The binder covers a mostly helical patch of a phosphoserine phosphatase from Saccharomycodaceae, where leucine and isoleucine side chains lie among charged residues, with loops along one edge. It is a 76-residue minibinder that lays three strands against this surface.

Target sequence: MAYLTIIANNDSFDEKYLNEFLKINKLETFKQIVLSSNKAIRFELPENTDIFTQHDIQYPEDKPENLVAVVNNYNKFKPELAIFDMDSTLIYQEVIELIAFYANVEDKVKEITDRAMNNEIDFKESLTLRCSLLTGVPLETLYQEIIKKIVVTEGVPEFVKFLKGLGCKTGVISGGFEPFAKYIQQQLSLDYMKANNLVIEEGKLTGGLTGEIVDGQCKAVTLKRLAQENNIDIEKTLMVGDGGNDLLAMAAAGYGVAWNAKPAVQIQAPSRLNSKNMIDIAYIFGYNDEEIKNLI

Starting binder sequence: MYKAYPVKLKTKENFNKMAEEAKERLEVLKDYMELKLIKFTKDNTLFVHINTKPIGEKETIRRVEETVEELKKKYL

Predicted starting complex, target first:
Amino acid sequence: MAYLTIIANNDSFDEKYLNEFLKINKLETFKQIVLSSNKAIRFELPENTDIFTQHDIQYPEDKPENLVAVVNNYNKFKPELAIFDMDSTLIYQEVIELIAFYANVEDKVKEITDRAMNNEIDFKESLTLRCSLLTGVPLETLYQEIIKKIVVTEGVPEFVKFLKGLGCKTGVISGGFEPFAKYIQQQLSLDYMKANNLVIEEGKLTGGLTGEIVDGQCKAVTLKRLAQENNIDIEKTLMVGDGGNDLLAMAAAGYGVAWNAKPAVQIQAPSRLNSKNMIDIAYIFGYNDEEIKNLI
Amino acid sequence: MYKAYPVKLKTKENFNKMAEEAKERLEVLKDYMELKLIKFTKDNTLFVHINTKPIGEKETIRRVEETVEELKKKYL
Repeated sequence: MAYLTIIANNDSFDEKYLNEFLKINKLETFKQIVLSSNKAIRFELPENTDIFTQHDIQYPEDKPENLVAVVNNYNKFKPELAIFDMDSTLIYQEVIELIAFYANVEDKVKEITDRAMNNEIDFKESLTLRCSLLTGVPLETLYQEIIKKIVVTEGVPEFVKFLKGLGCKTGVISGGFEPFAKYIQQQLSLDYMKANNLVIEEGKLTGGLTGEIVDGQCKAVTLKRLAQENNIDIEKTLMVGDGGNDLLAMAAAGYGVAWNAKPAVQIQAPSRLNSKNMIDIAYIFGYNDEEIKNLI
Repeated sequence: MYKAYPVKLKTKENFNKMAEEAKERLEVLKDYMELKLIKFTKDNTLFVHINTKPIGEKETIRRVEETVEELKKKYL
């Protein structure tokens, strides 16, 4: 049994676009399961339907895409462990870029990032090079200025509360820096946090990194370890992230979601969601507005 | 420990000379670290990238930093 969930990209469906979408996908006669009035609809897809997988979904070509459509095999998905990336996922920002702005090294940091994206250097090399440019930055005194610029992604507090209402353990595993991951852990009351350890001497960054580098492999291994330690079936785990370094963890999790990720990441991820409000993941899991409200 | 040392050279000639000499001089530390010279040729920026083994780590870092500073005095 497959389930199709469609979600309005701009708070409510464009009625004309929705009708065209239903027509092109041969869904006009299907029973609509309303998850949220004018915002989220679910369809049960019997084995004899034309829509079987995510790549079978067709979008009208004569209008910009107004909705997100997701196919999965869950009547209702109830995760028991949920792991999030931080940068561009739980928060809108890339924290290393905020620090780079303050250190006046933005252009070189961008160049290093671009080479890593082009596979010229790996993630550990990219992170190490970027950190070296931050040597001498008085992070202890700048911390308060940087956290003032951090904005939590819309719907994240609600989605975390929803997960906690389901009894789900929550965590952040970040390729970024521990002080900021700790801050976000505290703001959202997450159960687990893991991030990179910057070497600080006399209140200033030395440019060095100690301990395990949190790369894609580390994220996947950590997700599996947390599941095992808590006696959680790996099939009841959720991974949400936006980056290439989240792909292994998404694949390892029972449910992996590429959140507003670049096209290359979305192609490789087990699923994707391009929306404004992270609570929309709960609709994809099969929950309606009343169920979500009662769990928050 | 992962650490890198950025050096921006004024000329391509000095960039190439420093990269070559850094590789030669730091070779003596190969049993204590992994070394990679990462080159950004558009602006002549060289990163001396290391990942030290735990044994002798502090001394290894000291010797790398000493070497990098000596080469900066020579080629900057």

All structures here are modeled, and every verdict on binding is a prediction from the modeled interface, not a measurement.

## Candidate 1

Asparagine in place of Ile38 and valine in place of Phe47 give a much poorer predicted binder than the starting design. Originally, the binder's Ile38 (second strand) rests against target Glu125 and Leu129, and its Phe47 (third strand) against Lys108, Ile112, Leu129 and Leu133. The candidate has no reliable pose, perhaps because both changes remove nonpolar surface.

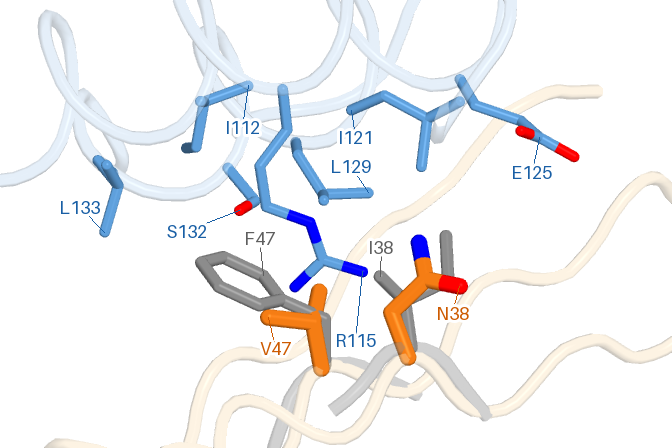
Asn38 and Val47 overlaid on the earlier pose near target Ile112, Glu125, Leu129 and Leu133, with old side chains gray, new ones orange and target residues blue. These views use one predicted model apiece and draw its polar contacts as dashes; some don't hold up in repeat predictions, and the text doesn't count them.

## Candidate 2

With valine in place of Lys36, the design is a poorer predicted binder. This second-strand lysine lies against target Glu125 and forms a salt bridge with it. Short, uncharged valine only grazes the glutamate, so the lost charge pairing is the likely cost.

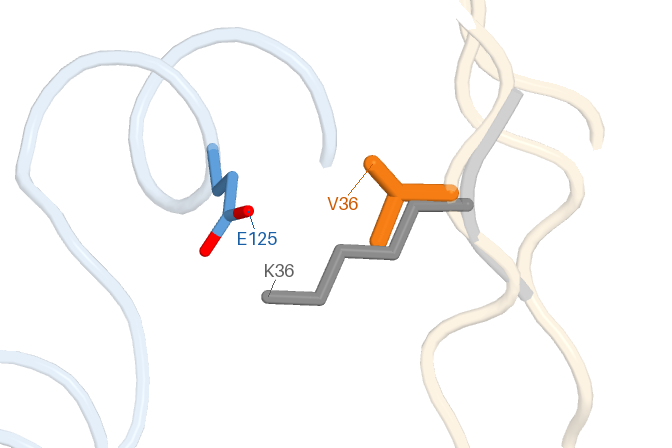
Valine in place of Lys36, with target Glu125.

## Candidate 3

Tyrosine in place of His49 makes a much better predicted binder. Both residues sit on the third strand against target Glu125, Thr128 and Leu129. The partners are unchanged, but the larger ring may cover them more fully. This becomes the best design so far, and Tyr49 is carried forward.

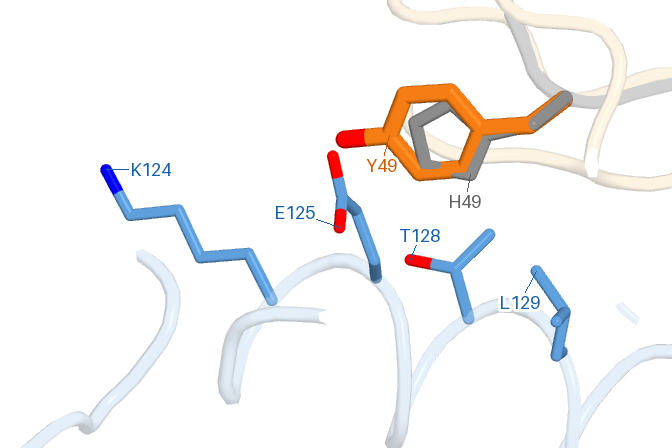
Tyrosine in place of His49, with target Glu125, Thr128 and Leu129.

## Candidate 4

A much poorer predicted binder results from serine in place of Tyr2 and histidine in place of Ala4, both on the first strand. Tyr2 contacts target Lys124, Thr128 and Ile213 and makes a backbone-to-backbone hydrogen bond with Leu209, while Ala4 fits against Thr128 and Leu129. No dependable pose emerges. Losing the ring, crowding the alanine's site, or both could be responsible.

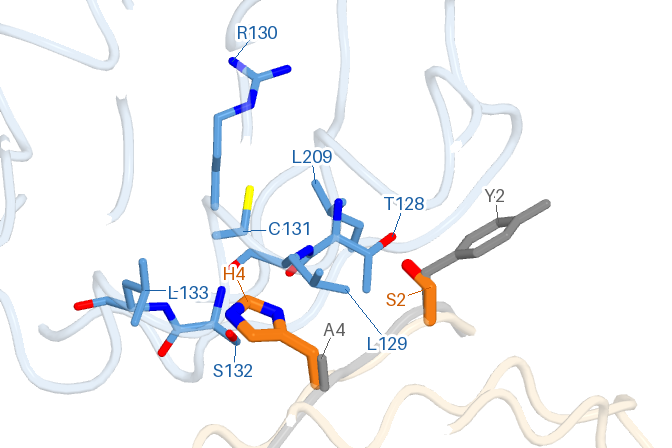
Ser2 and His4 overlaid on the earlier pose, near target Thr128, Leu129 and Leu209.

## Candidate 5

The candidate with leucine in place of Pro6 and isoleucine in place of Phe47 is a much poorer predicted binder. First-strand Pro6 touches target Leu133, whereas leucine merely brushes Leu129. Ile47 keeps Leu129 but loses Ile112 and Leu133. The binder shifts, gaining hydrogen bonds to target Thr206 and Ser132 and losing one to Arg115. The new bonds apparently cannot offset the lost contacts.

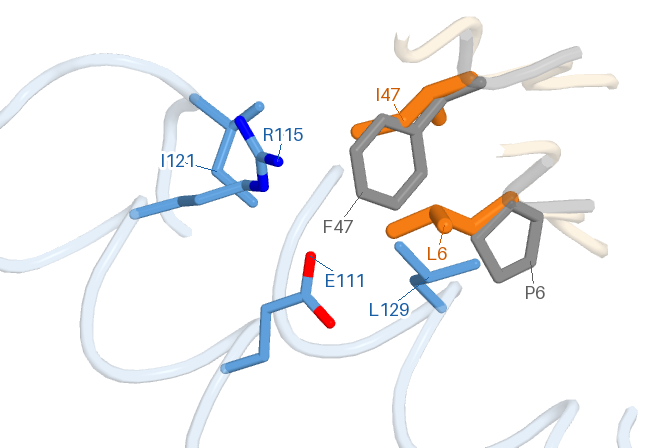
Leu6 and Ile47 near target Arg115 and Leu129, with the old binder overlaid on the new pose.

## Candidate 6

Threonine in place of Lys3, together with glutamine in place of Tyr5, yields a much poorer predicted binder. On the first strand, Lys3 lies against target Gly208 and Tyr5 hardly reaches Ser132. The candidate cannot be placed with confidence, which these modest contacts do not readily explain.

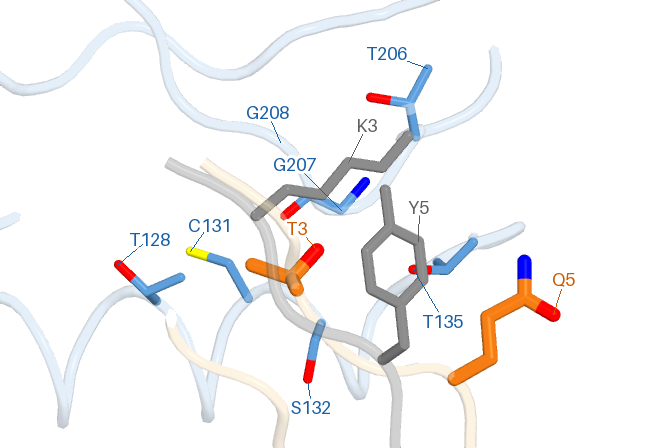
Thr3 and Gln5 overlaid on the earlier pose, near target Ser132 and Gly208.

## Candidate 7

With methionine in place of Phe15 and histidine in place of Tyr49, the predicted binder is poorer. Position 15, in the binder's first helix, has no lasting target contact either way. His49 keeps the tyrosine's partners, while binder Met1 loses target Thr210. The result agrees with candidate 3, although Met15 may also contribute.

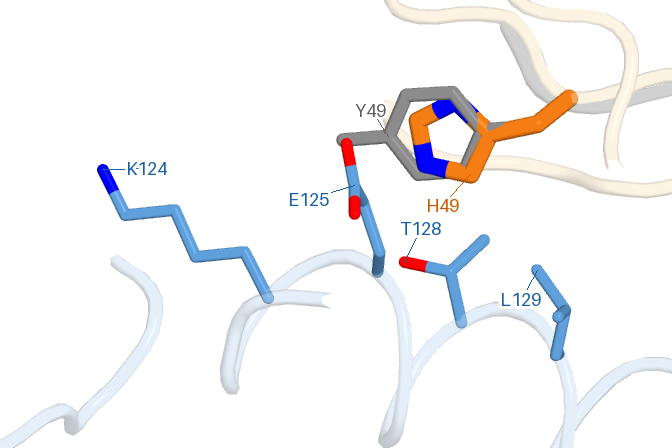
Histidine in place of Tyr49, with target Glu125, Thr128 and Leu129.

## Candidate 8

Tryptophan in place of Tyr2 and asparagine in place of Tyr49 produce a much poorer predicted binder. Trp2 retains target Thr128, Ile213 and the backbone bond to Leu209, but loses Lys124. Small, polar Asn49 reaches only Leu129, giving up Glu125 and Thr128, which suggests that this site needs more bulk.

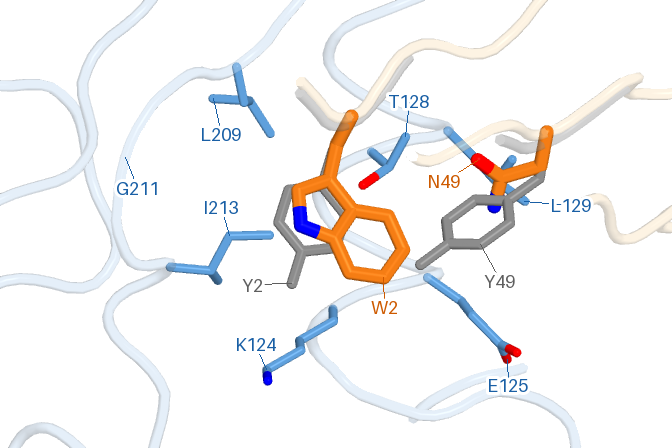
Trp2 and Asn49, with target Lys124, Glu125, Thr128, Leu129 and Ile213.

## Candidate 9

The design is a much poorer predicted binder with arginine in place of Ile38 and isoleucine in place of Phe40. Arg38 gains a salt bridge to target Glu125 but leaves Leu129. On the same strand, Phe40 spans target Glu111, Ile112, Arg115 and Leu129, while isoleucine packs against only Ile112 and Leu129. A backbone hydrogen bond to Arg115 passes from binder Lys39 to Ile40, and Met1 loses target Thr210. The added charge pair seems a poor trade for the packing.

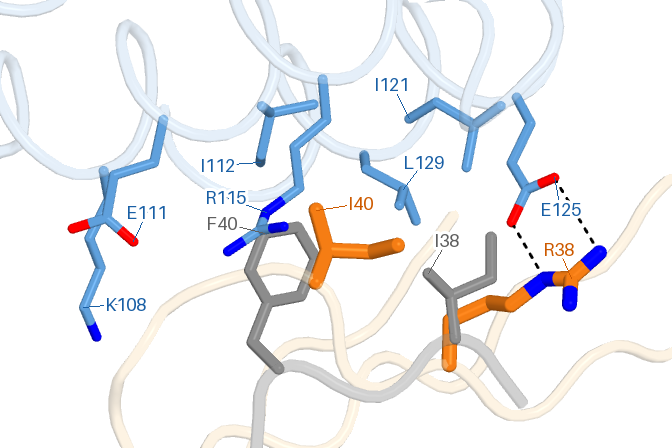
Arg38 and Ile40, with target Glu111, Ile112, Arg115, Glu125 and Leu129.

## Candidate 10

Valine in place of Lys8 and proline in place of Thr41 give a better predicted binder. Neither position holds a steady target contact before or after, so contacts do not explain the gain. Valine may suit the first strand, and proline may stiffen the loop at position 41. Both changes join Tyr49 in the best design so far.

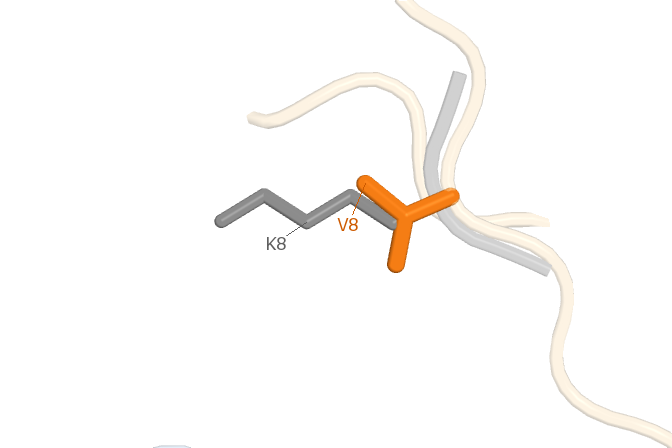
Valine in place of Lys8, with no target residue close enough to draw.

## Candidate 11

A poorer predicted binder comes from tryptophan in place of Tyr2 and leucine in place of Tyr49. Both keep all the tyrosines' target partners, and binder Ile38 gains target Ile121, so the contacts offer no clear cause. The setback is smaller than in candidate 8, hinting that leucine serves better than asparagine, though the parent designs differ.

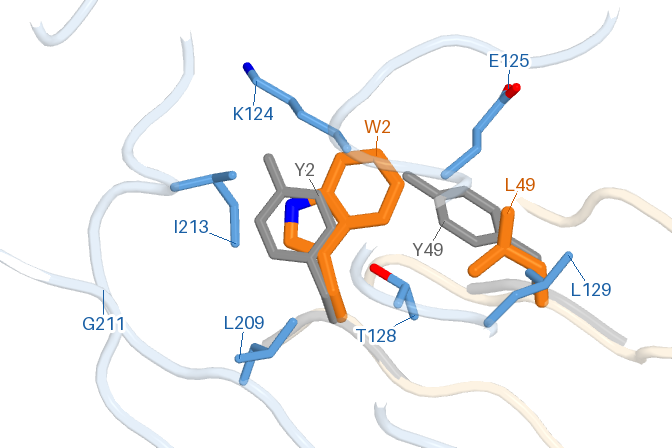
Trp2 and Leu49, with target Lys124, Glu125, Thr128, Leu129 and Ile213.

## Candidate 12

With glutamate in place of Lys39 and methionine in place of Phe47, the candidate is a much poorer predicted binder. Second-strand position 39 loses its backbone hydrogen bond to target Arg115. Met47 keeps Leu129 but exchanges Ile112 and Leu133 for Glu125. Despite new first-strand contacts, binder Tyr2, Pro6 and Ile38 lose target Lys124, Leu133 and Leu129, respectively. Flexible methionine may fill the nonpolar patch less well than a flat ring.

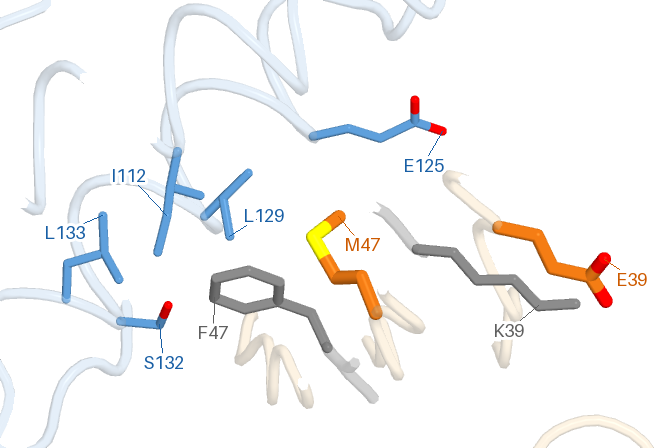
Glu39 and Met47, with target Ile112, Glu125, Leu129 and Leu133.

## Candidate 13

Arginine in place of Tyr2 and valine in place of Tyr5 make a much poorer predicted binder. Arg2 keeps target Thr128, Ile213 and the backbone bond to Leu209, but brings a positive charge near Lys124, where repulsion is plausible. Position 5 has no stable contact in either design. The pose moves, and binder Phe47 loses target Ile112.

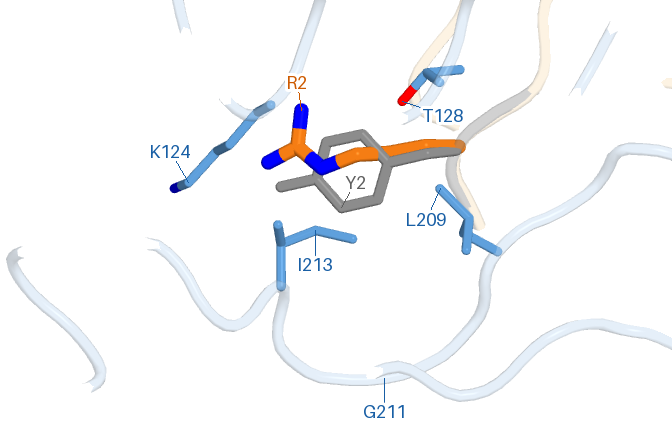
Arginine in place of Tyr2, with target Lys124, Thr128, Leu209 and Ile213.

## Candidate 14

The predicted binder is poorer with valine in place of Met1 and glycine in place of Asp43. Met1, at the start of the first strand, rests on target Thr210, while valine only skims Leu209 and Thr210. Loop residue Asp43 forms a salt bridge with target Lys108, though it also lies near the like-charged Glu111. Glycine engages neither, and binder Tyr2 loses target Lys124. Either change could be responsible.

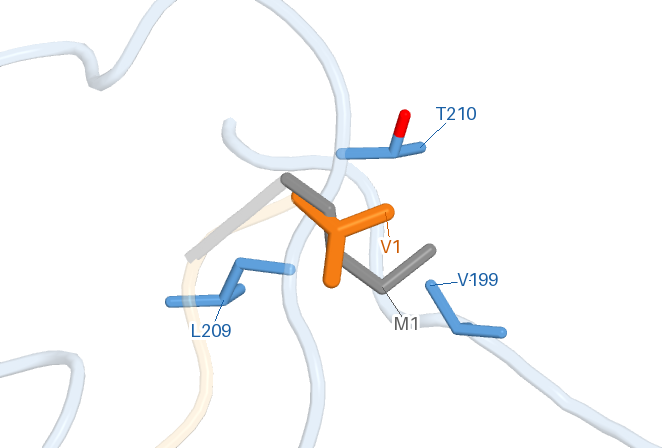
Valine in place of Met1, with target Val199, Leu209 and Thr210.

## Candidate 15

Valine in place of Lys3, combined with glycine in place of Asp43, gives a much poorer predicted binder. Val3 preserves the contact with target Gly208, but the Lys108 salt bridge again disappears, and binder Phe47 loses target Ile112. Both Gly43 candidates fall behind, suggesting that the aspartate helps, although neither isolates it.

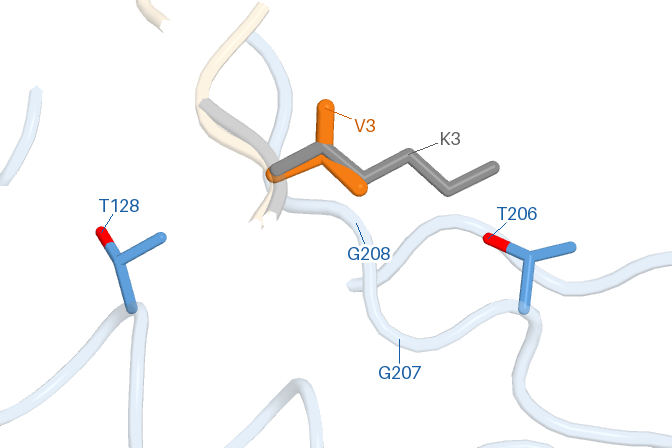
Valine in place of Lys3, with target Thr206, Gly207 and Gly208.

## Candidate 16

Glutamate in place of Met1 and tyrosine in place of Phe47 leave a much poorer predicted binder. Met1 had covered target Thr210, and Phe47 had covered Ile112, Leu129 and Leu133, but this candidate finds no trustworthy pose. A hydroxyl may be unwelcome among those nonpolar side chains, though the new charge at position 1 could also matter.

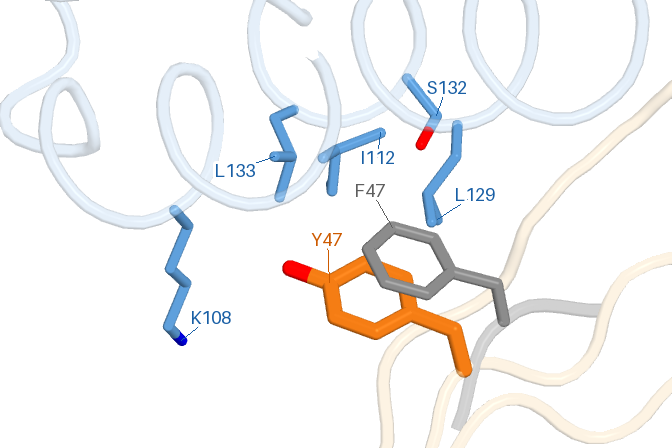
Tyrosine in place of Phe47, overlaid on the earlier pose near target Ile112, Leu129 and Leu133.

## The final design and the target's preferences

Candidate 10, carrying Val8, Pro41 and Tyr49, is the best overall. It is a much better predicted binder than the starting design, and its interface is modeled with confidence.

Final binder sequence: MYKAYPVVLKTKENFNKMAEEAKERLEVLKDYMELKLIKFPKDNTLFVYINTKPIGEKETIRRVEETVEELKKKYL

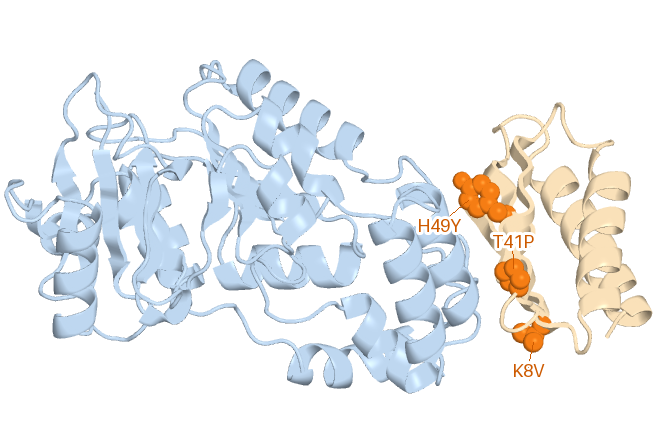
The whole final complex, with the target pale blue, the binder pale orange and side chains that differ from the start as orange spheres.

The predictions favor a largely nonpolar center around target Leu129, supplied by binder Ala4, Ile38, Phe40, Phe47 and Tyr49, with the two phenylalanines also covering Ile112, and Phe47 and Pro6 reaching Leu133. Along the target's loops, they favor Tyr2 against Ile213, with its backbone bonded to Leu209, flanked by Met1 and Lys3. At the rim they favor complementary charges, binder Lys36 for target Glu125 and Asp43 for Lys108, along with the backbone bond from Lys39 to Arg115.

The clearest evidence is for tyrosine over histidine at position 49 and lysine over valine at 36, since only these were changed alone. The paired changes suggest avoiding smaller or more polar replacements for the central hydrophobic residues, extra bulk at position 4, positive charge beside target Lys124, and loss of the rim salt bridges.